Fitting a minibinder to a RimI-like acetylase

How can one binder satisfy acidic side chains, aromatic patches and exposed backbone, all within a single site? That is the problem posed by the ribosomal protein S18 acetylase RimI-like enzyme from Pseudomonadota.

The target sequence is: MTDLARPYRDTDREDCLRLFDSNSPTYFDQTERPDYEAFLDDGWPYQVIERDGRVVACGGHAIEPDGSASLCWGMVDGSLHRQGVGDALTRARIVAARAAGAKAIRLDTSQLTTGFYERYGFVVQSVIPNGYAPGKDRCEMRLEL

The starting minibinder, of 87 residues, is: SELRERFRRILARLAEEFPVAVDYLMRKFGAKSVEEIEEELEKLSEEELEKVLAEVGAYGPNDRRLREKLKENGLSKYVFPQRMNFV

Computed backbone of the complex, before any changes:
């Protein structure tokens, strides 16, 4: 028995910012931090996974104009990658997207993590070389539900 | 209209900074240039233009410069959360 996702609460804000910082600069750039802070304050659907009273993963979804869902601001504590937390987060967000009526899910990630999402059936749709930064490609992926 | 003028200002920068969004619009309209995209946008009703802006915003969530330009031009409602996911 292990990781369970729950809705984000305002009291999780500082833990989520810590998670962001723990994934910078490898995955997130600090110039993106103001956008993440604004996202947390804007009330978008967001979920967290807690271990021992601390948030160790977080991620959200949005329903886009075409009715598909996108996954947004998904991350795991930088020290806990590959320890099953990412799986729990990803499954919870797929459940939430399906519950919202989406027939497809989109997400963007870097070339470093496409292999993780492929295990759930996400398929790379496009790659923009250096789409995030020099050496960090933007990889769009899609899962049909 | 004010919406159309705001979008036109952003479009002038799209080819230089946001090629994915421009490529999307070229395919959507069968256009060969930004100039042809502008011609097609001029034909749209306000409602149709809002739909196109929402679609560009969906391509733009992971493009910080595009998001900033949308916000600077009063188009924040078309900016969706960034689809960035690193687990």
């Amino acid at each position: 028995m292990t990781d369970l996702a729950r809705p984000y609460r305002d009291t999780d804000r500082e833990d989520c910012l810590r998670l962001f910082d723990s994934n910078s600069p490898t995955y997130f750039d600090q110039t993106e931090r103001p956008d993440y802070e604004a996202f947390l304050d804007d009330g978008w659907p967001y979920q967290v996974i807690e271990r021992d009273g601390r948030v160790v993963a977080c991620g959200g979804h949005a329903i886009e104009p075409d009715g598909s869902a996108s996954l947004c601001w998904g991350m795991v504590d930088g020290s806990l990658h590959r320890q099953g937390v990412g799986d729990a987060l990803t499954r919870a967000r797929i459940v939430a997207a399906r519950a919202a009526g989406a027939k497809a899910i989109r997400l963007d990630t870097s070339q470093l993590t496409t292999g993780f999402y492929e295990r759930y059936g996400f398929v790379v749709q496009s790659v923009i070389p250096n789409g995030y930064a020099p050496g960090k490609d933007r990889c769009e992926m899609r899962l049909e539900l | 209209s004010e919406l159309r003028e705001r979008f036109r200002r952003i479009l002038a920068r799209l080819a230089e900074e946001f090629p994915v969004a421009v490529d999307y619009l070229m395919r959507k309209f069968g256009a060969k240039s930004v100039e042809e995209i502008e011609e097609e946008l001029e034909k749209l009703s306000e409602e149709e233009l809002e739909k196109v802006l929402a679609e560009v915003g969906a391509y733009g969530p992971n493009d910080r410069r595009l998001r900033e330009k949308l916000k600077e031009n009063g188009l924040s409602k078309y900016v969706f959360p960034q689809r960035m996911n690193f687990v």

All structures and binding effects here are computed, not measured. Each candidate is made from, and compared with, the best design so far, called the reference.

Binder Q82, in the C-terminal loop, hydrogen-bonds to target D35 and lies against target W73, pairing with its backbone. What's the verdict on Q82F? Unfavourable, with weaker predicted binding. No reliable pose emerges, but a rigid ring that cannot hydrogen-bond may be a poor neighbour for the aspartate.

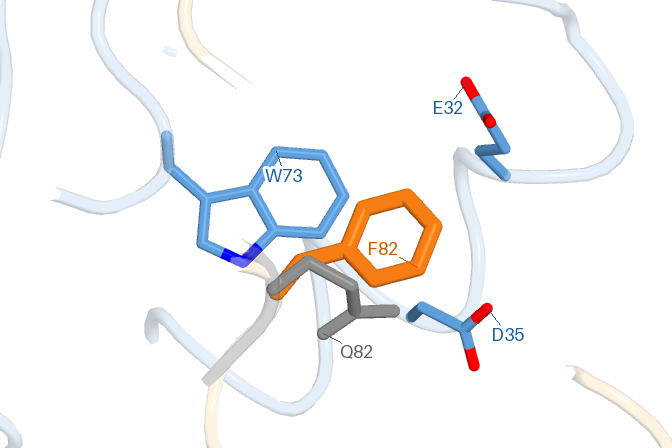
Q82F beside target E32, D35 and W73, with the old side chain gray, the new one orange and target residues blue. Here and below, any dashes link polar atoms that lie close in one sampled model; the text goes by what most predictions agree on, which may be fewer bonds.

Binder F80 rests on target E64 and P65, while binder M84 touches target F28, E32, W73 and Y132. Is F80W/M84R expected to increase affinity? No; a decrease is expected. The binder's placement is uncertain, so contacts cannot show which edit is responsible.

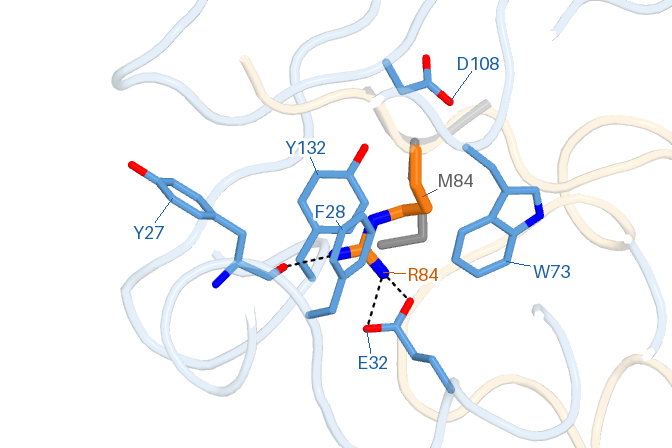
M84R among target F28, E32, W73 and Y132.

From a helix, binder R64 hydrogen-bonds to the backbone of target T31, and binder Q82 still meets target D35 and W73. Does R64K/Q82M weaken or strengthen the grip? Neither, the predicted grip is essentially unchanged, and the reference stays. The lysine finds no lasting contact, while the methionine lies against target D35 and W73, perhaps offsetting lost hydrogen bonds with packing.

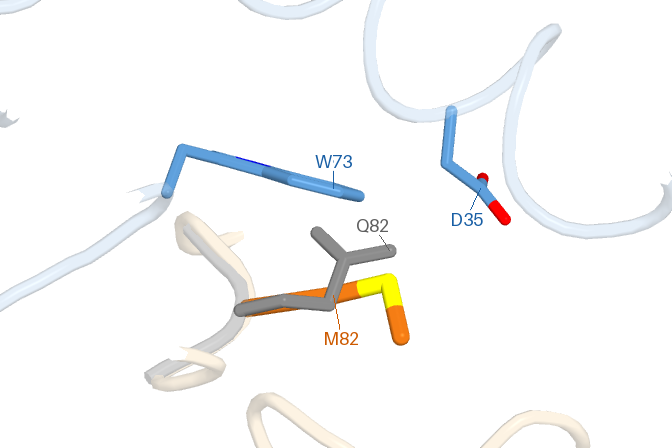
Q82M beside target D35 and W73.

Binder F86 sits among target Y27, F28, T109, S110 and Y132. Is the F86R variant worse at binding than the reference? Yes, it is predicted to be worse. It cannot be placed with confidence; plausibly this partly aromatic pocket accommodates a charge poorly.

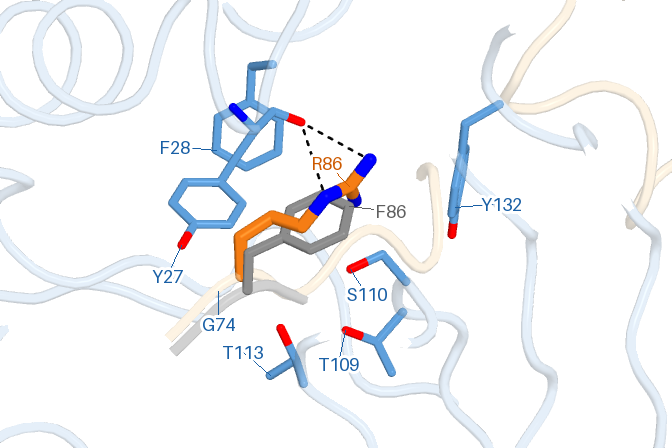
F86R among target Y27, F28, T109, S110 and Y132.

Binder P61, in a loop, has no stable target contact, while binder F80 and M84 lie by target P65 and F28 respectively. What's the verdict on P61R/F80W/M84R? Favourable: predicted binding improves, and this becomes the reference. Binder R61 forms a salt bridge with target E64, and the tryptophan spreads across target W44 and A62 through P65. Binder R84 keeps the methionine's aromatic neighbours, adding a salt bridge to target E32 and a hydrogen bond to the target Y27 backbone. Binder R83 loses its salt bridges to target E64 and D108.

Since F80W/M84R alone fares worse, P61R makes the difference in this background, perhaps by anchoring the binder so that the other two side chains can settle.

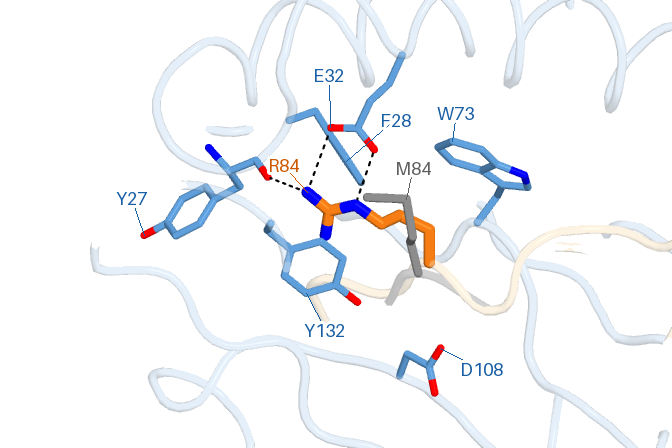
M84R with target Y27, F28, E32, W73 and Y132.

Binder K71 grazes target A38 and D42, and binder R83 lies along target S70 and R106 through D108. Binder N85 hydrogen-bonds to target R93 and the backbone of target L71 and G74. Is K71D/R83K/N85R expected to increase affinity? No; a large decrease is expected, with no dependable pose. Arginine may overfill the asparagine's niche, and aspartate may repel target D42, but the effects cannot be separated.

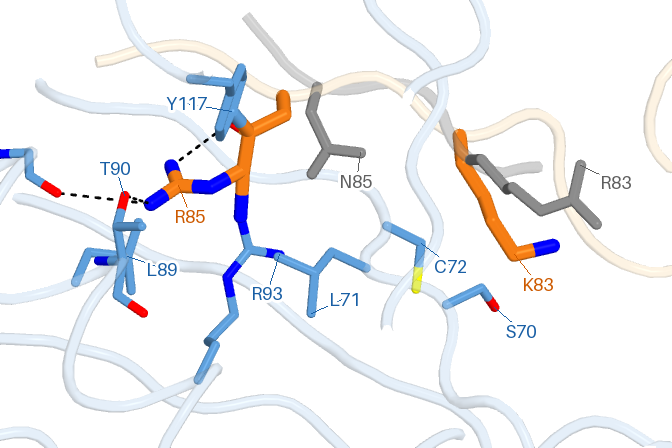
N85R and R83K with target S70, L71, C72 and R93.

Binder Q82 now touches only target W73, and binder V87 meets target M75, V76, G86 and F116. Does Q82E/V87H weaken or strengthen the grip? It weakens the modelled grip. The histidine gains a hydrogen bond to target Y117, but the glutamate sits near target E32 and D108. Repulsion between these acids may outweigh that gain, though either edit could be responsible.

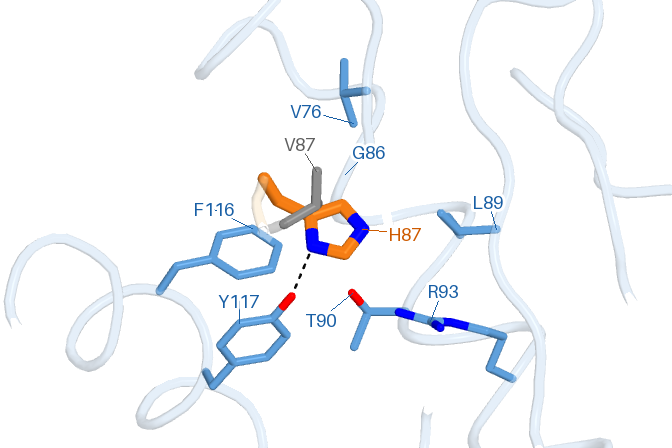
V87H among target V76, G86, L89, F116 and Y117.

Binder N62 and V79 only brush target R138 and W44 respectively, whereas binder R64 bonds to target T31 and D35. Is N62K/R64Q/V79K worse at binding than the reference? Yes, it is predicted to be far worse. Without a trustworthy pose the cause is uncertain, but removing the salt bridge to target D35 and putting lysine near target R138 could both hurt.

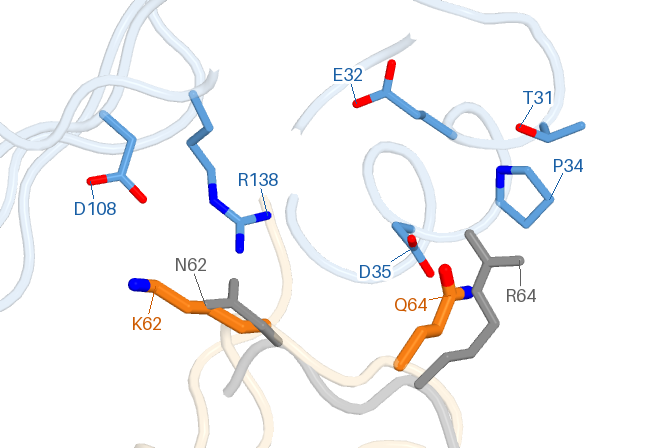
R64Q and N62K, laid onto the earlier design's pose, near target T31, D35 and R138.

Binder E55, in a helix, leans on target P65, and binder Q82 on target W73. What's the verdict on E55K/Q82M? Neutral. Predicted binding is about the same, so neither edit is kept. The lysine still touches target P65, and the methionine meets target D35 and W73. Both positions seem to tolerate another flexible chain.

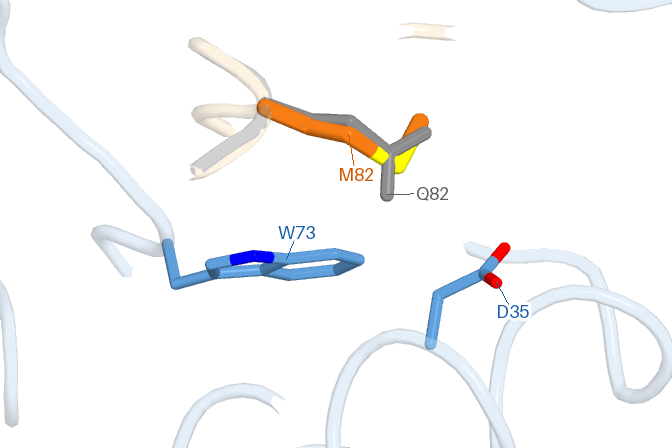
Q82M with target D35 and W73.

Binder S45 has no settled target contact, and binder F86 now touches target Y27, H81 and T113. Is S45D/F86L expected to increase affinity? Yes, an increase is expected, and both edits enter the reference. The leucine nestles among target N23, Y27, F28 and M75, keeping the backbone bond to target G74. Its compact, branched shape is the likelier cause, since the aspartate finds no partner, but neither edit is tested alone.

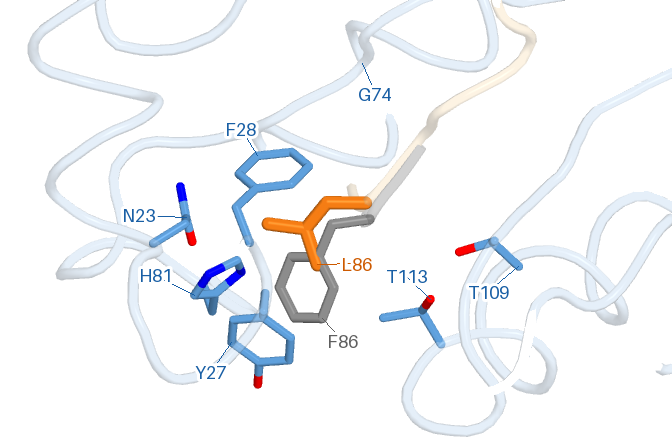
F86L among target N23, Y27, F28 and G74.

Binder P81 fits against target F39, W44, A62 and C72, and binder V87 touches target F116. Does P81M/V87I weaken or strengthen the grip? It is predicted to weaken it. The methionine keeps the same neighbours and the isoleucine gains some, so these contacts do not explain the result. Losing proline's rigidity may loosen the loop.

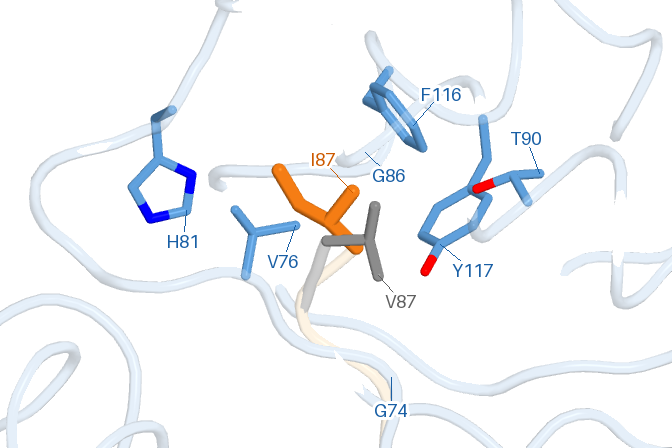
V87I among target V76, H81, G86 and F116.

Binder A58 touches target P65, binder R61 pairs with target E64, and binder N85 bonds to the backbone of target L71, W73 and G74. Is A58S/R61F/N85H worse at binding than the reference? Yes, far worse in the prediction, which yields no convincing pose. Phenylalanine cannot keep the salt bridge, and histidine may not fit the asparagine's hydrogen-bond network.

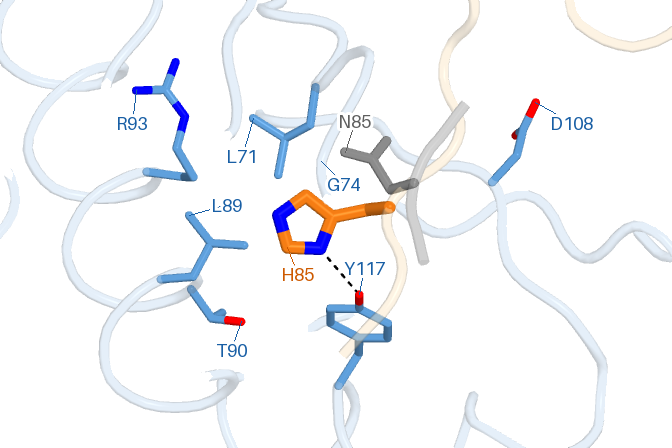
N85H among target L71, G74, R93 and D108.

Binder A58 meets target P65 from a helix. What's the verdict on A58S alone? Favourable: computed binding improves, and the edit joins the reference. Serine keeps that contact and adds a hydrogen bond to target E64, which probably explains the gain. The previous candidate's loss therefore points to R61F, N85H or both.

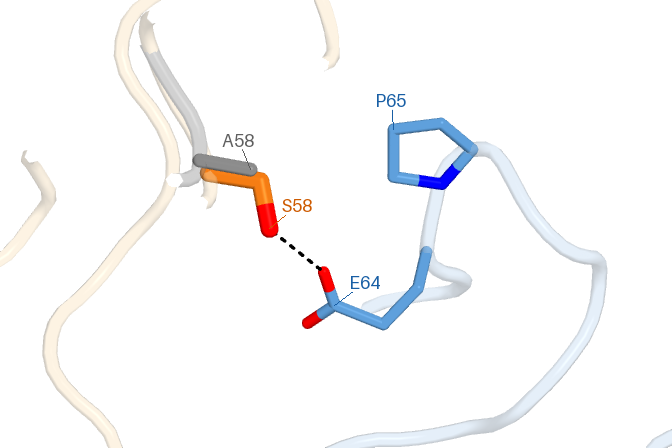
A58S beside target E64 and P65.

Binder R84 pairs with target E32 amid aromatic rings, and binder L86 touches target N23, Y27, F28, M75 and H81. Is R84K/L86D expected to increase affinity? No; a decrease is expected. The lysine preserves the salt bridge but no longer lies against target W73. The aspartate hydrogen-bonds to target T109, S110 and T113 yet gives up most of the leucine's packing. Those bonds may not repay the cost of stripping water from a charge.

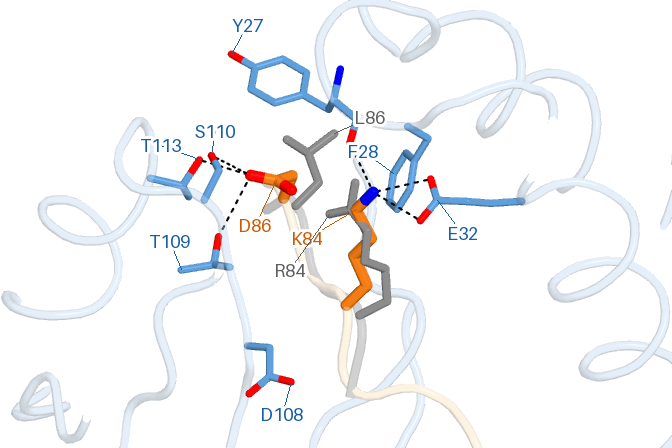
R84K and L86D with target Y27, F28, E32, T109, S110 and T113.

Binder W80 covers target W44, E64 and P65 and hydrogen-bonds to the target I63 backbone. Does W80L weaken or strengthen the grip? It weakens the predicted grip. Leucine reaches only target P65, and binder S58 loses its contacts too, suggesting that the broad indole ring both covers this surface and steadies the nearby helix.

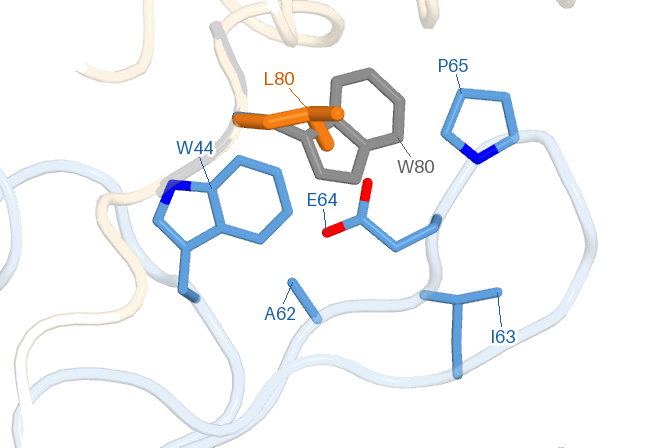
W80L with target W44, I63, E64 and P65.

Binder W80 lies on target W44, binder R84 pairs with target E32, and binder L86 reaches target N23 and M75. Is W80L/R84L/L86F worse at binding than the reference? Yes, it is predicted to be far worse. Binder L80 only skims its patch, L84 keeps the aromatic contacts without the salt bridge, and F86 shifts toward target T109, S110 and Y132. The drop exceeds that of W80L alone, so one or both added edits probably cost something too.

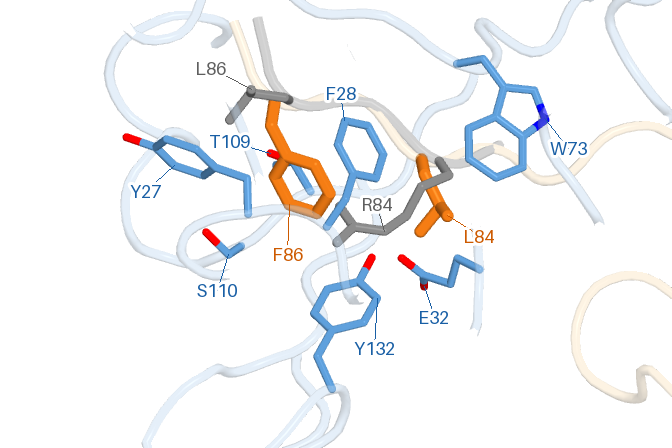
L86F and R84L with target Y27, F28, E32, W73 and Y132.

The best design overall carries S45D/A58S/P61R/F80W/M84R/F86L. It is predicted to bind far better than the start, with moderate confidence in its modelled interface.

Its sequence is: SELRERFRRILARLAEEFPVAVDYLMRKFGAKSVEEIEEELEKLDEEELEKVLAEVGSYGRNDRRLREKLKENGLSKYVWPQRRNLV

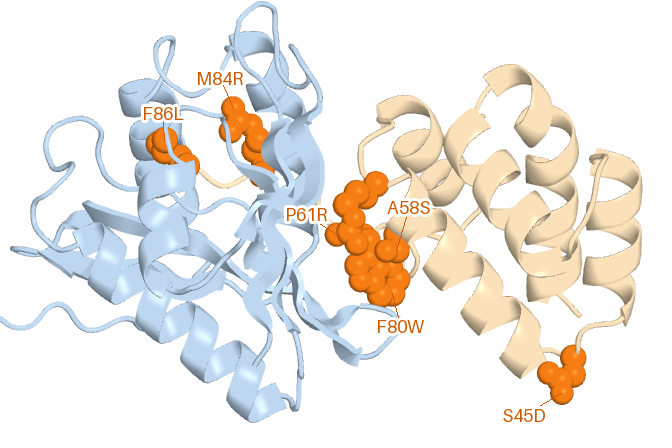
The whole final complex, with the target pale blue, the binder pale orange and side chains that differ from the start as orange spheres.

The predictions favour a binder whose loop from 80 to 87 carries the interface, pairing with the backbone of target W73, G74 and D108. On the binder, they favour a broad tryptophan at 80, proline at 81, and a flexible, uncharged glutamine or methionine at 82. Arginines at 83 and 84 combine packing with salt bridges, asparagine at 85 supplies a compact hydrogen-bonding amide, and leucine and valine suit 86 and 87. Around this loop, binder S58 and R61 engage target E64, binder R64 and R67 engage target D35, and binder K71 meets target D42.

The predictions disfavour shrinking binder position 80 to leucine, phenylalanine or an acid at 82, bulkier residues at 85, a charge at 86, and removing the positive charges that face the target's acids. Many of these preferences rest on combined edits; the clearest single-edit evidence supports serine at 58 and tryptophan at 80, and argues against phenylalanine at 82 and arginine at 86.